Minibinder design against a Euryarchaeota thioredoxin

A leucine on a loop, with an arginine right beside it, marks this site on thioredoxin from a Euryarchaeota archaeon. The binder is a helical protein of 93 residues. All structures and binding outcomes here come from computation, and none has been tested in the laboratory.

Target sequence: MKVEIYHSPRCPDCIRAKPILERVLAQYNLEFEYVNVIENRDRAKEAGILRVPTVVIDGKIALVEHFSETELRKEIESRGAKFIS

Starting binder: NQREKELLEALEDLAIDLSGAGAPRKGDAVADAYEAYKAGDISVEAVKAEFRKDFNSAEEFLEEVEEDYKEHREYYSDYFEEILKKVRELLNQ

This is the structural model for those sequences.
């Protein structure tokens, strides 16, 4: 499972989402990559990103902008990841 | 056609820049216009209509975008002025 988080460090929604993303992904022992959309415009366009934060799992957009911790866990578990904490 | 491709690209760039700069309401309006235009159901007038949902006119929307840019330049890409200019140009043809 490859997790990419398209974001901007200046985006308030991204700033609020970071601690939730980091905590939950660690609870499932998932590695992830931050992709700054301002610095990686072409990569963001190739992935179809129009809004941040956007969570991409195995190359497919899974969650966009305003998502809860519950929604994040659901997307992760639906792809076979197991809670370890 | 070429004009349609250029407008799609400019809207995509604008949506990414607004979202990344922390202006998600404006970014969402542009993203909605992009998605509607890409679906083929939509003219330049319908892009303008998406911009008008929360503003008195498409031009007022773009003026608000430009004002936010001027107040928060450090949040926007170096290409923002060119992107905004292109969107205005394509919507006025």
């Amino acid at each position: 499972m490859k997790v990419e988080i398209y974001h901007s460090p200046r985006c308030p929604d991204c700033i609020r989402a970071k601690p939730i993303l980091e905590r939950v992904l660690a609870q499932y022992n998932l590695e992830f990559e931050y992709v700054n959309v301002i610095e990686n415009r072409d990569r963001a366009k190739e992935a179809g990103i129009l809004r941040v934060p956007t969570v991409v799992i195995d190359g497919k957009i899974a969650l966009v902008e305003h998502f809860s911790e519950t929604e994040l866990r659901k997307e992760i578990e639906s792809r076979g990841a197991k809670f370890i904490s | 056609n070429q004009r349609e491709k250029e407008l799609l690209e400019a809207l995509e760039d604008l949506a990414i820049d607004l979202s990344g700069a922390g202006a998600p309401r404006k970014g969402d309006a542009v993203a909605d216009a992009y998605e509607a235009y890409k679906a083929g159901d939509i003219s330049v007038e319908a892009v303008k209509a998406e911009f008008r949902k929360d503003f008195n006119s498409a031009e007022e929307f773009l003026e608000e975008v430009e004002e936010d840019y001027k107040e928060h330049r450090e949040y926007y890409s170096d290409y923002f002025e060119e992107i905004l200019k292109k969107v205005r140009e394509l919507l006025n043809q």

At the start, binder helices 1 and 2 pack around that leucine, target L50, while acidic side chains pair with target R41, K45 and R51. Each variant is built on the running best and compared with it. Residues are the binder's unless marked as the target's.

Variant 1. D13L+I16M+A31G is predicted to bind far worse, and no reliable pose emerges. Leucine cannot keep the salt bridges from D13 to target R41 and K45, methionine reshapes the packing on target V37, and glycine removes the methyl that meets target L50 and R51. Any of these could be responsible.

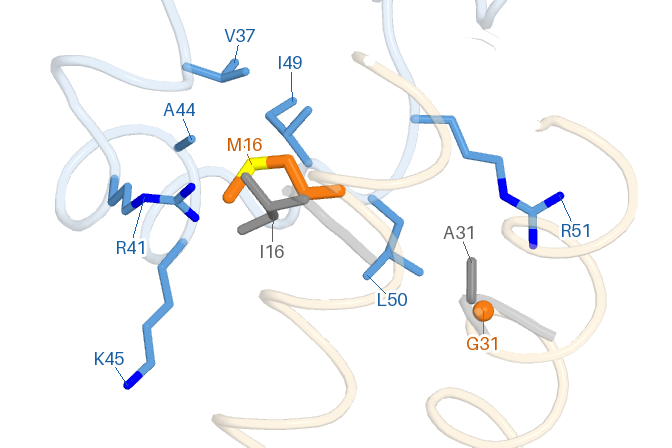
I16M and A31G near target V37, K45, L50 and R51, with old side chains gray, new ones orange and target residues blue. Throughout, dashed lines are the polar contacts of just the one model drawn; the discussion ignores those that don't recur across predictions.

Variant 2. D17E+Y79E leaves predicted binding about the same. The longer E17 keeps the salt bridge to target R41, and E79 adds another where tyrosine only grazed it. The extra pairing brings no evident gain, and the starting design remains the running best.

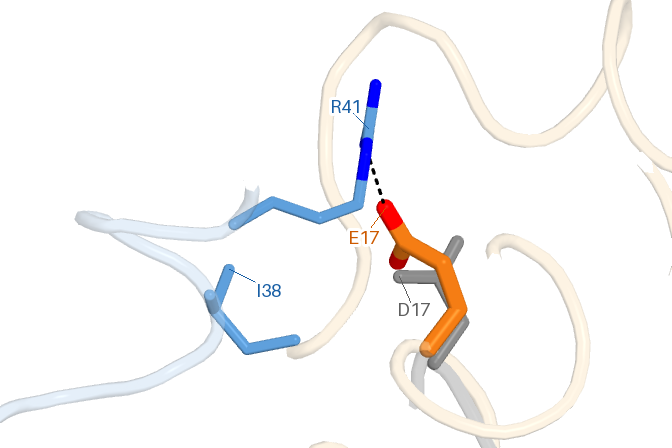
D17E beside target I38 and R41.

Variant 3. I16L+D17K+E74D is predicted to bind much worse, with no dependable placement of the binder. K17 replaces a salt-bridge partner of target R41 with a like charge, a plausible cause. The altered branching at 16, next to target V37, or the shorter acid at 74 may also contribute.

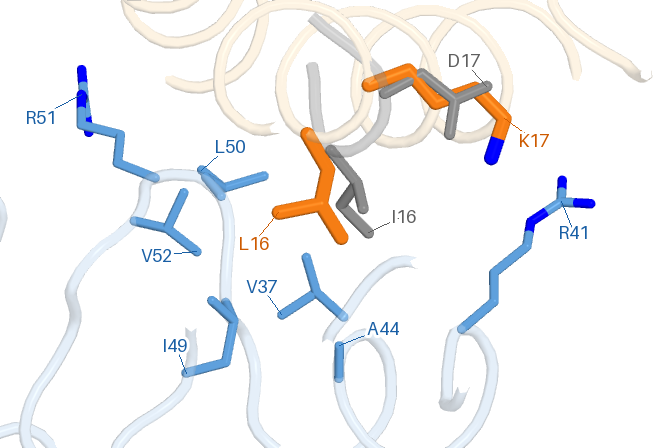
I16L and D17K with target V37, R41 and L50.

Variant 4. G20A+P24S is predicted to bind better and becomes the running best. A20 keeps the backbone hydrogen bond to target S8, and its methyl packs on target I38. S24 hydrogen-bonds to target D13, which proline only brushed. Together these seem to outweigh the packing lost between I16 and target K45 and between A31 and target R51.

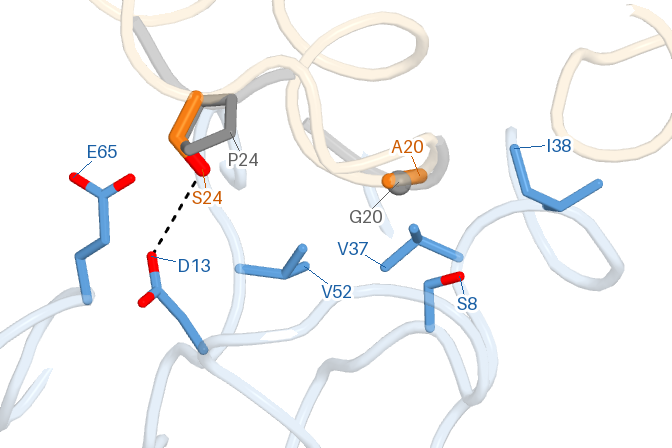
G20A and P24S among target S8, D13, I38 and E65.

Variant 5. With D17E+D28E+Y34D, the design is predicted to bind worse. E28 still pairs with target R51, but E17 slips out of its salt bridge to target R41. D34 hardly reaches target L50, where tyrosine packed, and E35 loses its hold there too. Trading nonpolar surface for a charge beside a leucine is a likely cost.

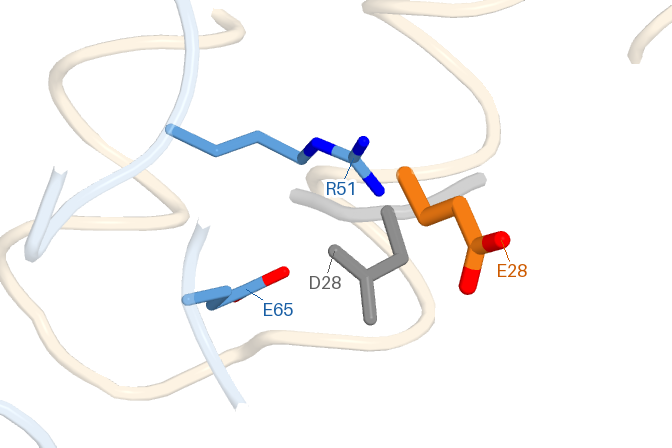
D28E near target R51 and E65.

Variant 6. A15S+D28R+Y34V+D54E is predicted to bind better, and all four changes carry forward. S15 packs on target L50 and hydrogen-bonds to its backbone, while V34 preserves the packing that tyrosine provided. D28 paired with target R51 but sat near the like charge of target E65. R28 reverses this, pairing with E65 and lying against R51 despite their shared charge. S24 also gains a hydrogen bond to target E65, while D32 loses its bridge to target R51. E54 makes no lasting contact.

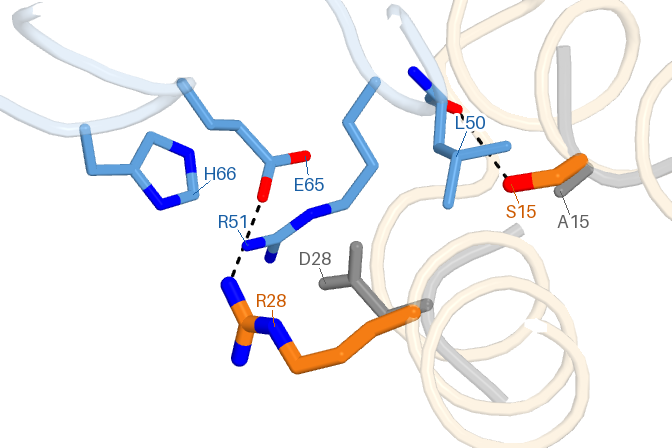
D28R and A15S with target L50, R51 and E65.

Variant 7. D17Y+S19D+E74D is predicted to bind far worse and yields no trustworthy pose. Tyrosine gives up the charge pairing with target R41. S19 donated a hydrogen bond to the backbone of target V52 or accepted one from it, and a charged aspartate may fit that spot poorly. The effect of D74, where the backbone bonded to target R10, cannot be separated out.

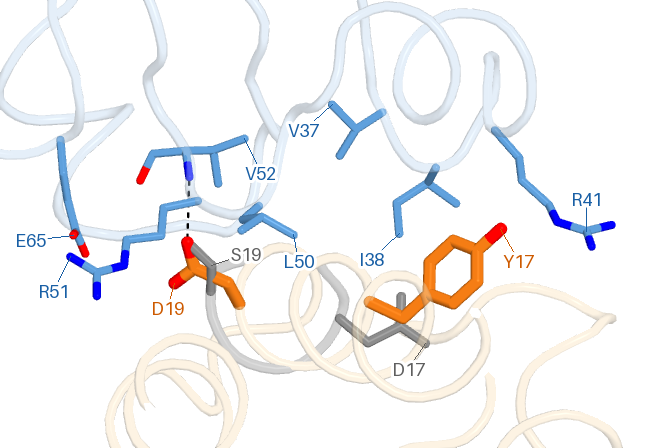
S19D and D17Y near target R41, R51 and V52.

Variant 8. E9Q+E35M makes little difference to predicted binding and is not kept. Q9 only skims target K45, where E9 made a backbone hydrogen bond. M35 packs on target L50 much as glutamate did.

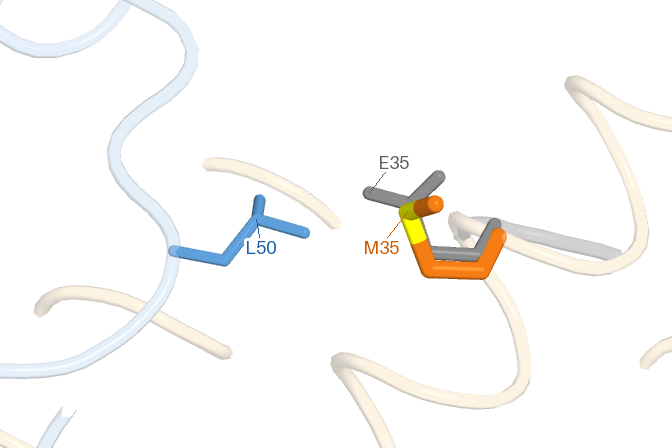
E35M next to target L50.

Variant 9. E12A+I16V+D17N+E74Q is predicted to bind about as well as the running best, which stays. A12 gives up most of the packing on target K45 and L50, and N17 loses the salt bridge to target R41. V16 still packs on target V37 and L50 and adds a backbone-to-backbone hydrogen bond with the latter, which may compensate. Q74 keeps the backbone bond to target R10.

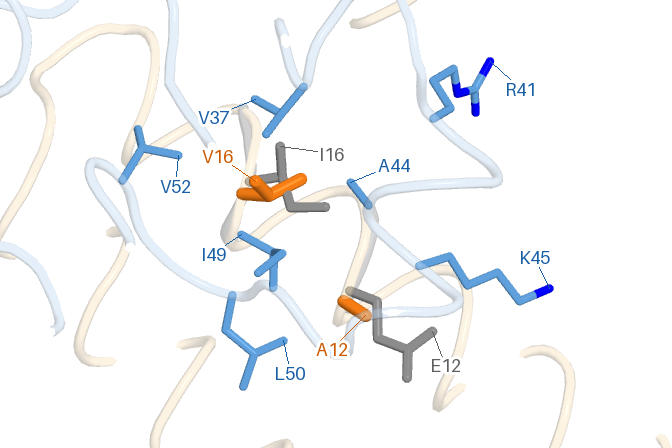
I16V and E12A with target V37, K45 and L50.

Variant 10. E9Q+E12M+A31S is predicted to bind better and takes over as the running best. Q9 hydrogen-bonds to target K45. M12 packs on target K45 and L50 as glutamate did, but its uncharged chain probably suits the leucine and the lysine's carbon stem better. S31 retains alanine's packing on target L50 and R51. The gain comes even though R28 loses its bridge to target E65.

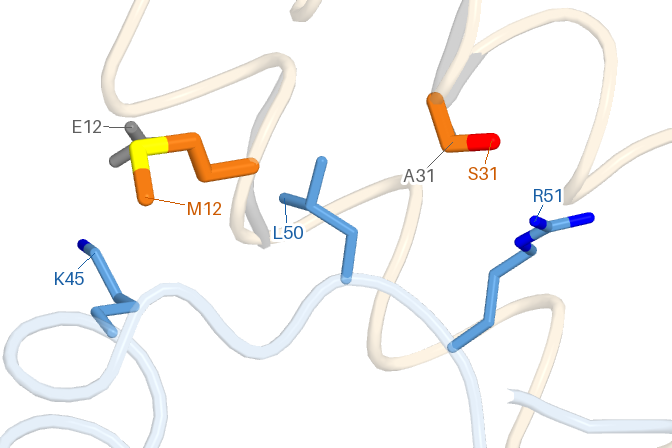
A31S and E12M against target K45, L50 and R51.

Variant 11. Q9E+S15K+S19K is predicted to bind much worse. The pose shifts, and E9 lets go of target K45. K15 loses serine's bond to the backbone of target L50 and brings positive charge near target R51. K19 finds salt bridges to target D13 and E65, but M12 and I16 come off target K45, and I16 also leaves target V37. The long lysines may be forcing helix 1 out of place.

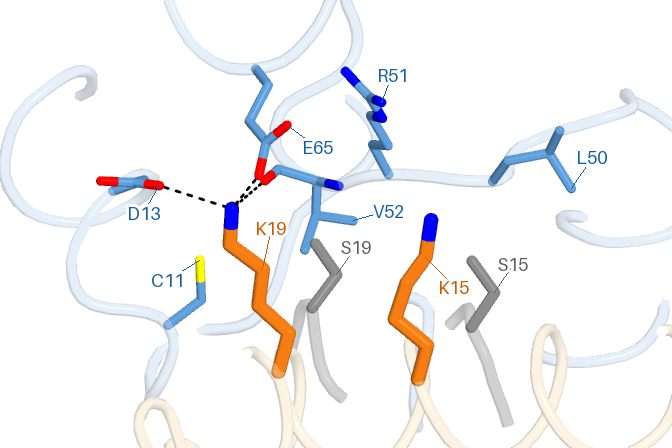
S19K and S15K near target D13, L50, R51 and E65.

Variant 12. D32R+I42Y+Y79E is predicted to bind better and is carried forward. E79 forms a salt bridge to target R41, which tyrosine scarcely touched, and R28 regains its bridge to target E65. R32 and Y42 make no sustained target contact. Since Y79E also appeared in variant 2 without a gain, its new bridge may be only part of the explanation.

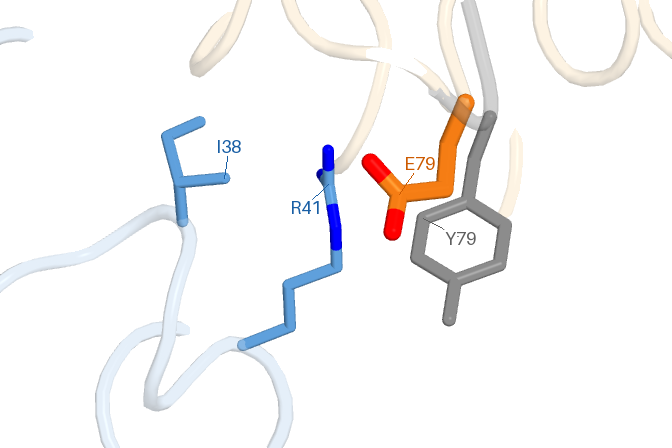
Y79E beside target I38 and R41.

Variant 13. E6L+E35H leaves predicted binding essentially level and is set aside. Position 6 stays clear of the target. H35 packs on target L50, which E35 now only brushes, to no apparent benefit.

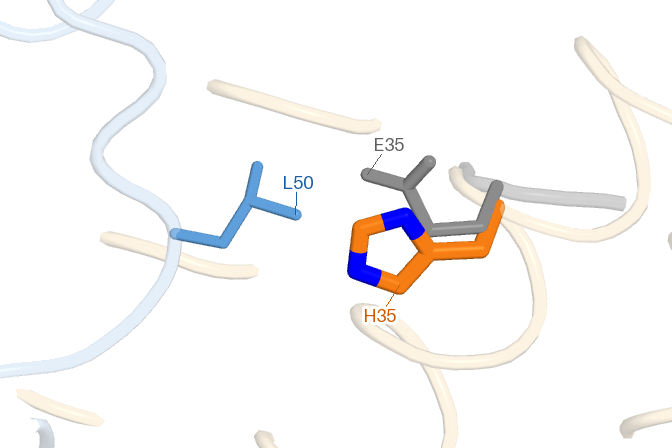
E35H next to target L50.

Variant 14. E4Q+E60N+E71N is predicted to bind about the same, so the running best stands. None of these positions holds a target contact before or after. S24 loses its hydrogen bond to target E65 without evident cost.

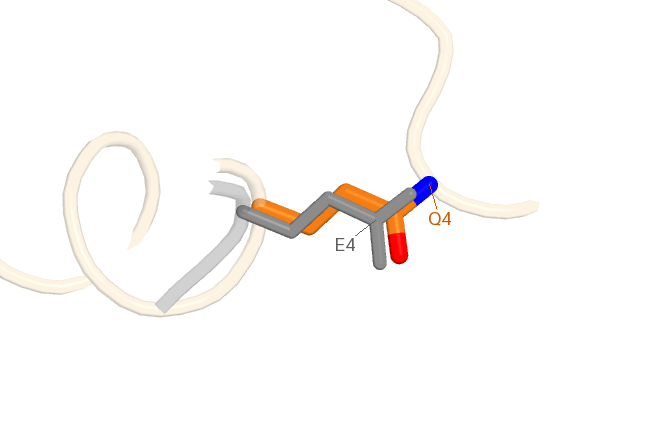
E4Q, with no target residue close enough to be drawn.

Variant 15. R28G+E35Y+Y75W+I83V is predicted to bind worse. Glycine removes both the salt bridge to target E65 and the packing on target R51, the most likely cause. Y35 packs on target L50, while W75 and V83 lose faint contacts with target R10 and R41, respectively.

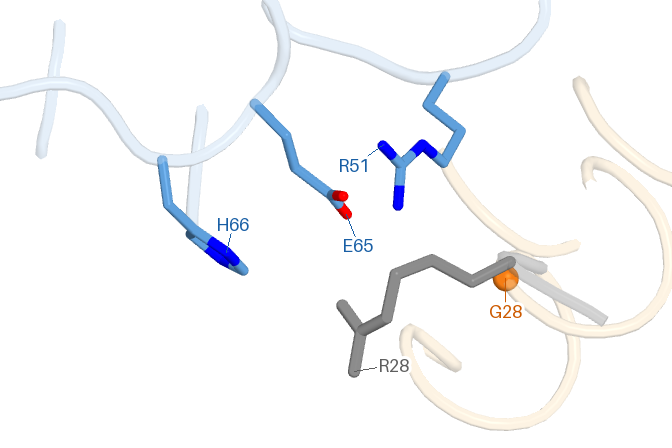
R28G near target R51, E65 and H66.

Variant 16. S19N+S31W+V34Q+Y76F is predicted to bind far worse. N19 bonds to the backbone of target L50 instead of V52. W31 packs on target K45 and L50 and leaves target R51, while Q34 and M12 both come off target L50. Larger side chains seem to disrupt the fit around the leucine, and a new backbone bond from F76 to target R10 does not make up for it.

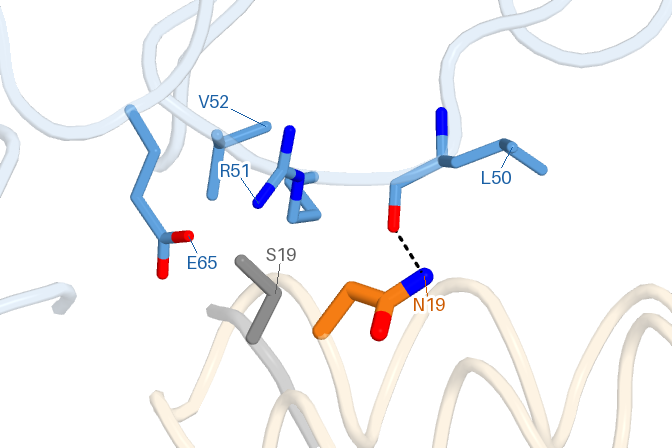
S19N with target L50, R51 and V52.

Variant 17. G27A+E59D+F80M has no clear effect on predicted binding and is not adopted. The methyl of A27 packs on target R51, while S24 loses its bond to target E65. Positions 59 and 80 remain off the interface.

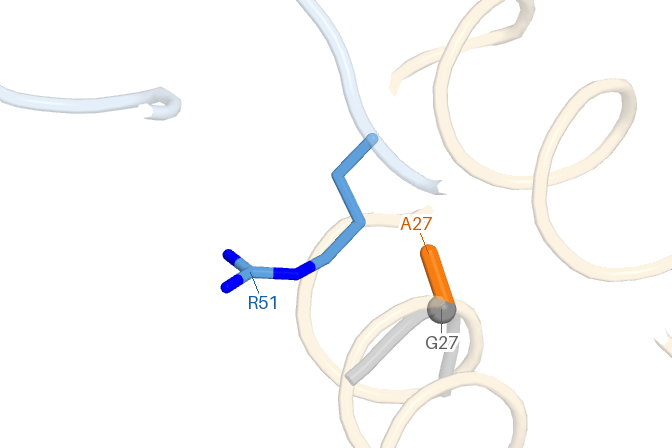
G27A beside target R51.

Variant 18. Q9Y+M12D+I83Q is predicted to bind much worse. Y9 loses glutamine's hydrogen bond to target K45, and the short, charged D12 packs only on target L50. Q83 no longer grazes target R41, and S77 and E79 lose their bonds to it as well. The loss probably reflects a weaker grip on both basic residues.

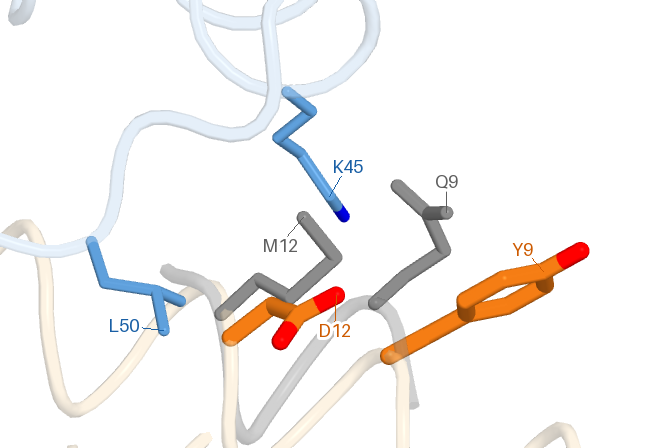
M12D and Q9Y with target K45 and L50.

The best design overall is variant 12, which combines the changes from variants 4, 6, 10 and 12. It is predicted to bind far better than the start, with a confidently modelled interface.

Final binder: NQREKELLQALMDLSIDLSAAGASRKGRAVSRAVEAYKAGDYSVEAVKAEFRKEFNSAEEFLEEVEEDYKEHREYYSDEFEEILKKVRELLNQ

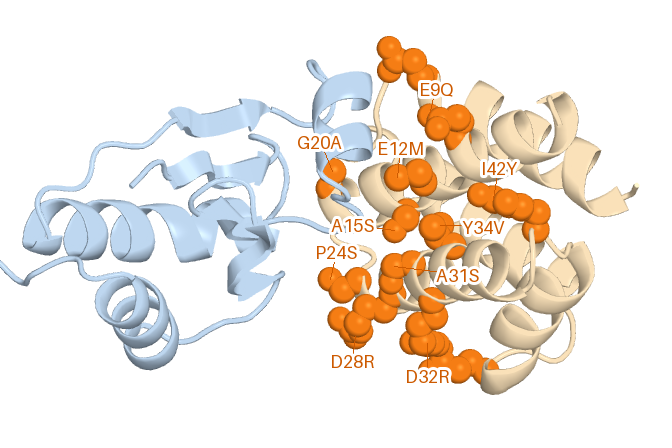
The final complex, with the target pale blue, the binder pale orange and side chains that differ from the start as orange spheres.

The predictions favor a close, uncharged collar around target L50, formed by M12, S15, I16, S31 and V34. Position 16 also covers target V37 and tolerates valine. Small side chains suit 15 and 19, where serines bond to the backbone of target L50 and V52. Toward target I38 and D13, the favored pair is A20 and S24.

Around this center, the predictions favor acids at 13, 17 and 79 facing target R41, although asparagine is tolerated at 17. D13, Q9 and M12 hold target K45, S77 hydrogen-bonds to target R41, and R28 reaches target E65. Extra packing at 27 or 35 offers little.

The choices to avoid are larger side chains at 15 and 19, glycine at 28, glycine or tryptophan at 31, aspartate at 12, aspartate or glutamine at 34, and removing the acid at 13 or placing lysine or tyrosine at 17. Each appears only alongside other changes, so these preferences are inferred from the combinations.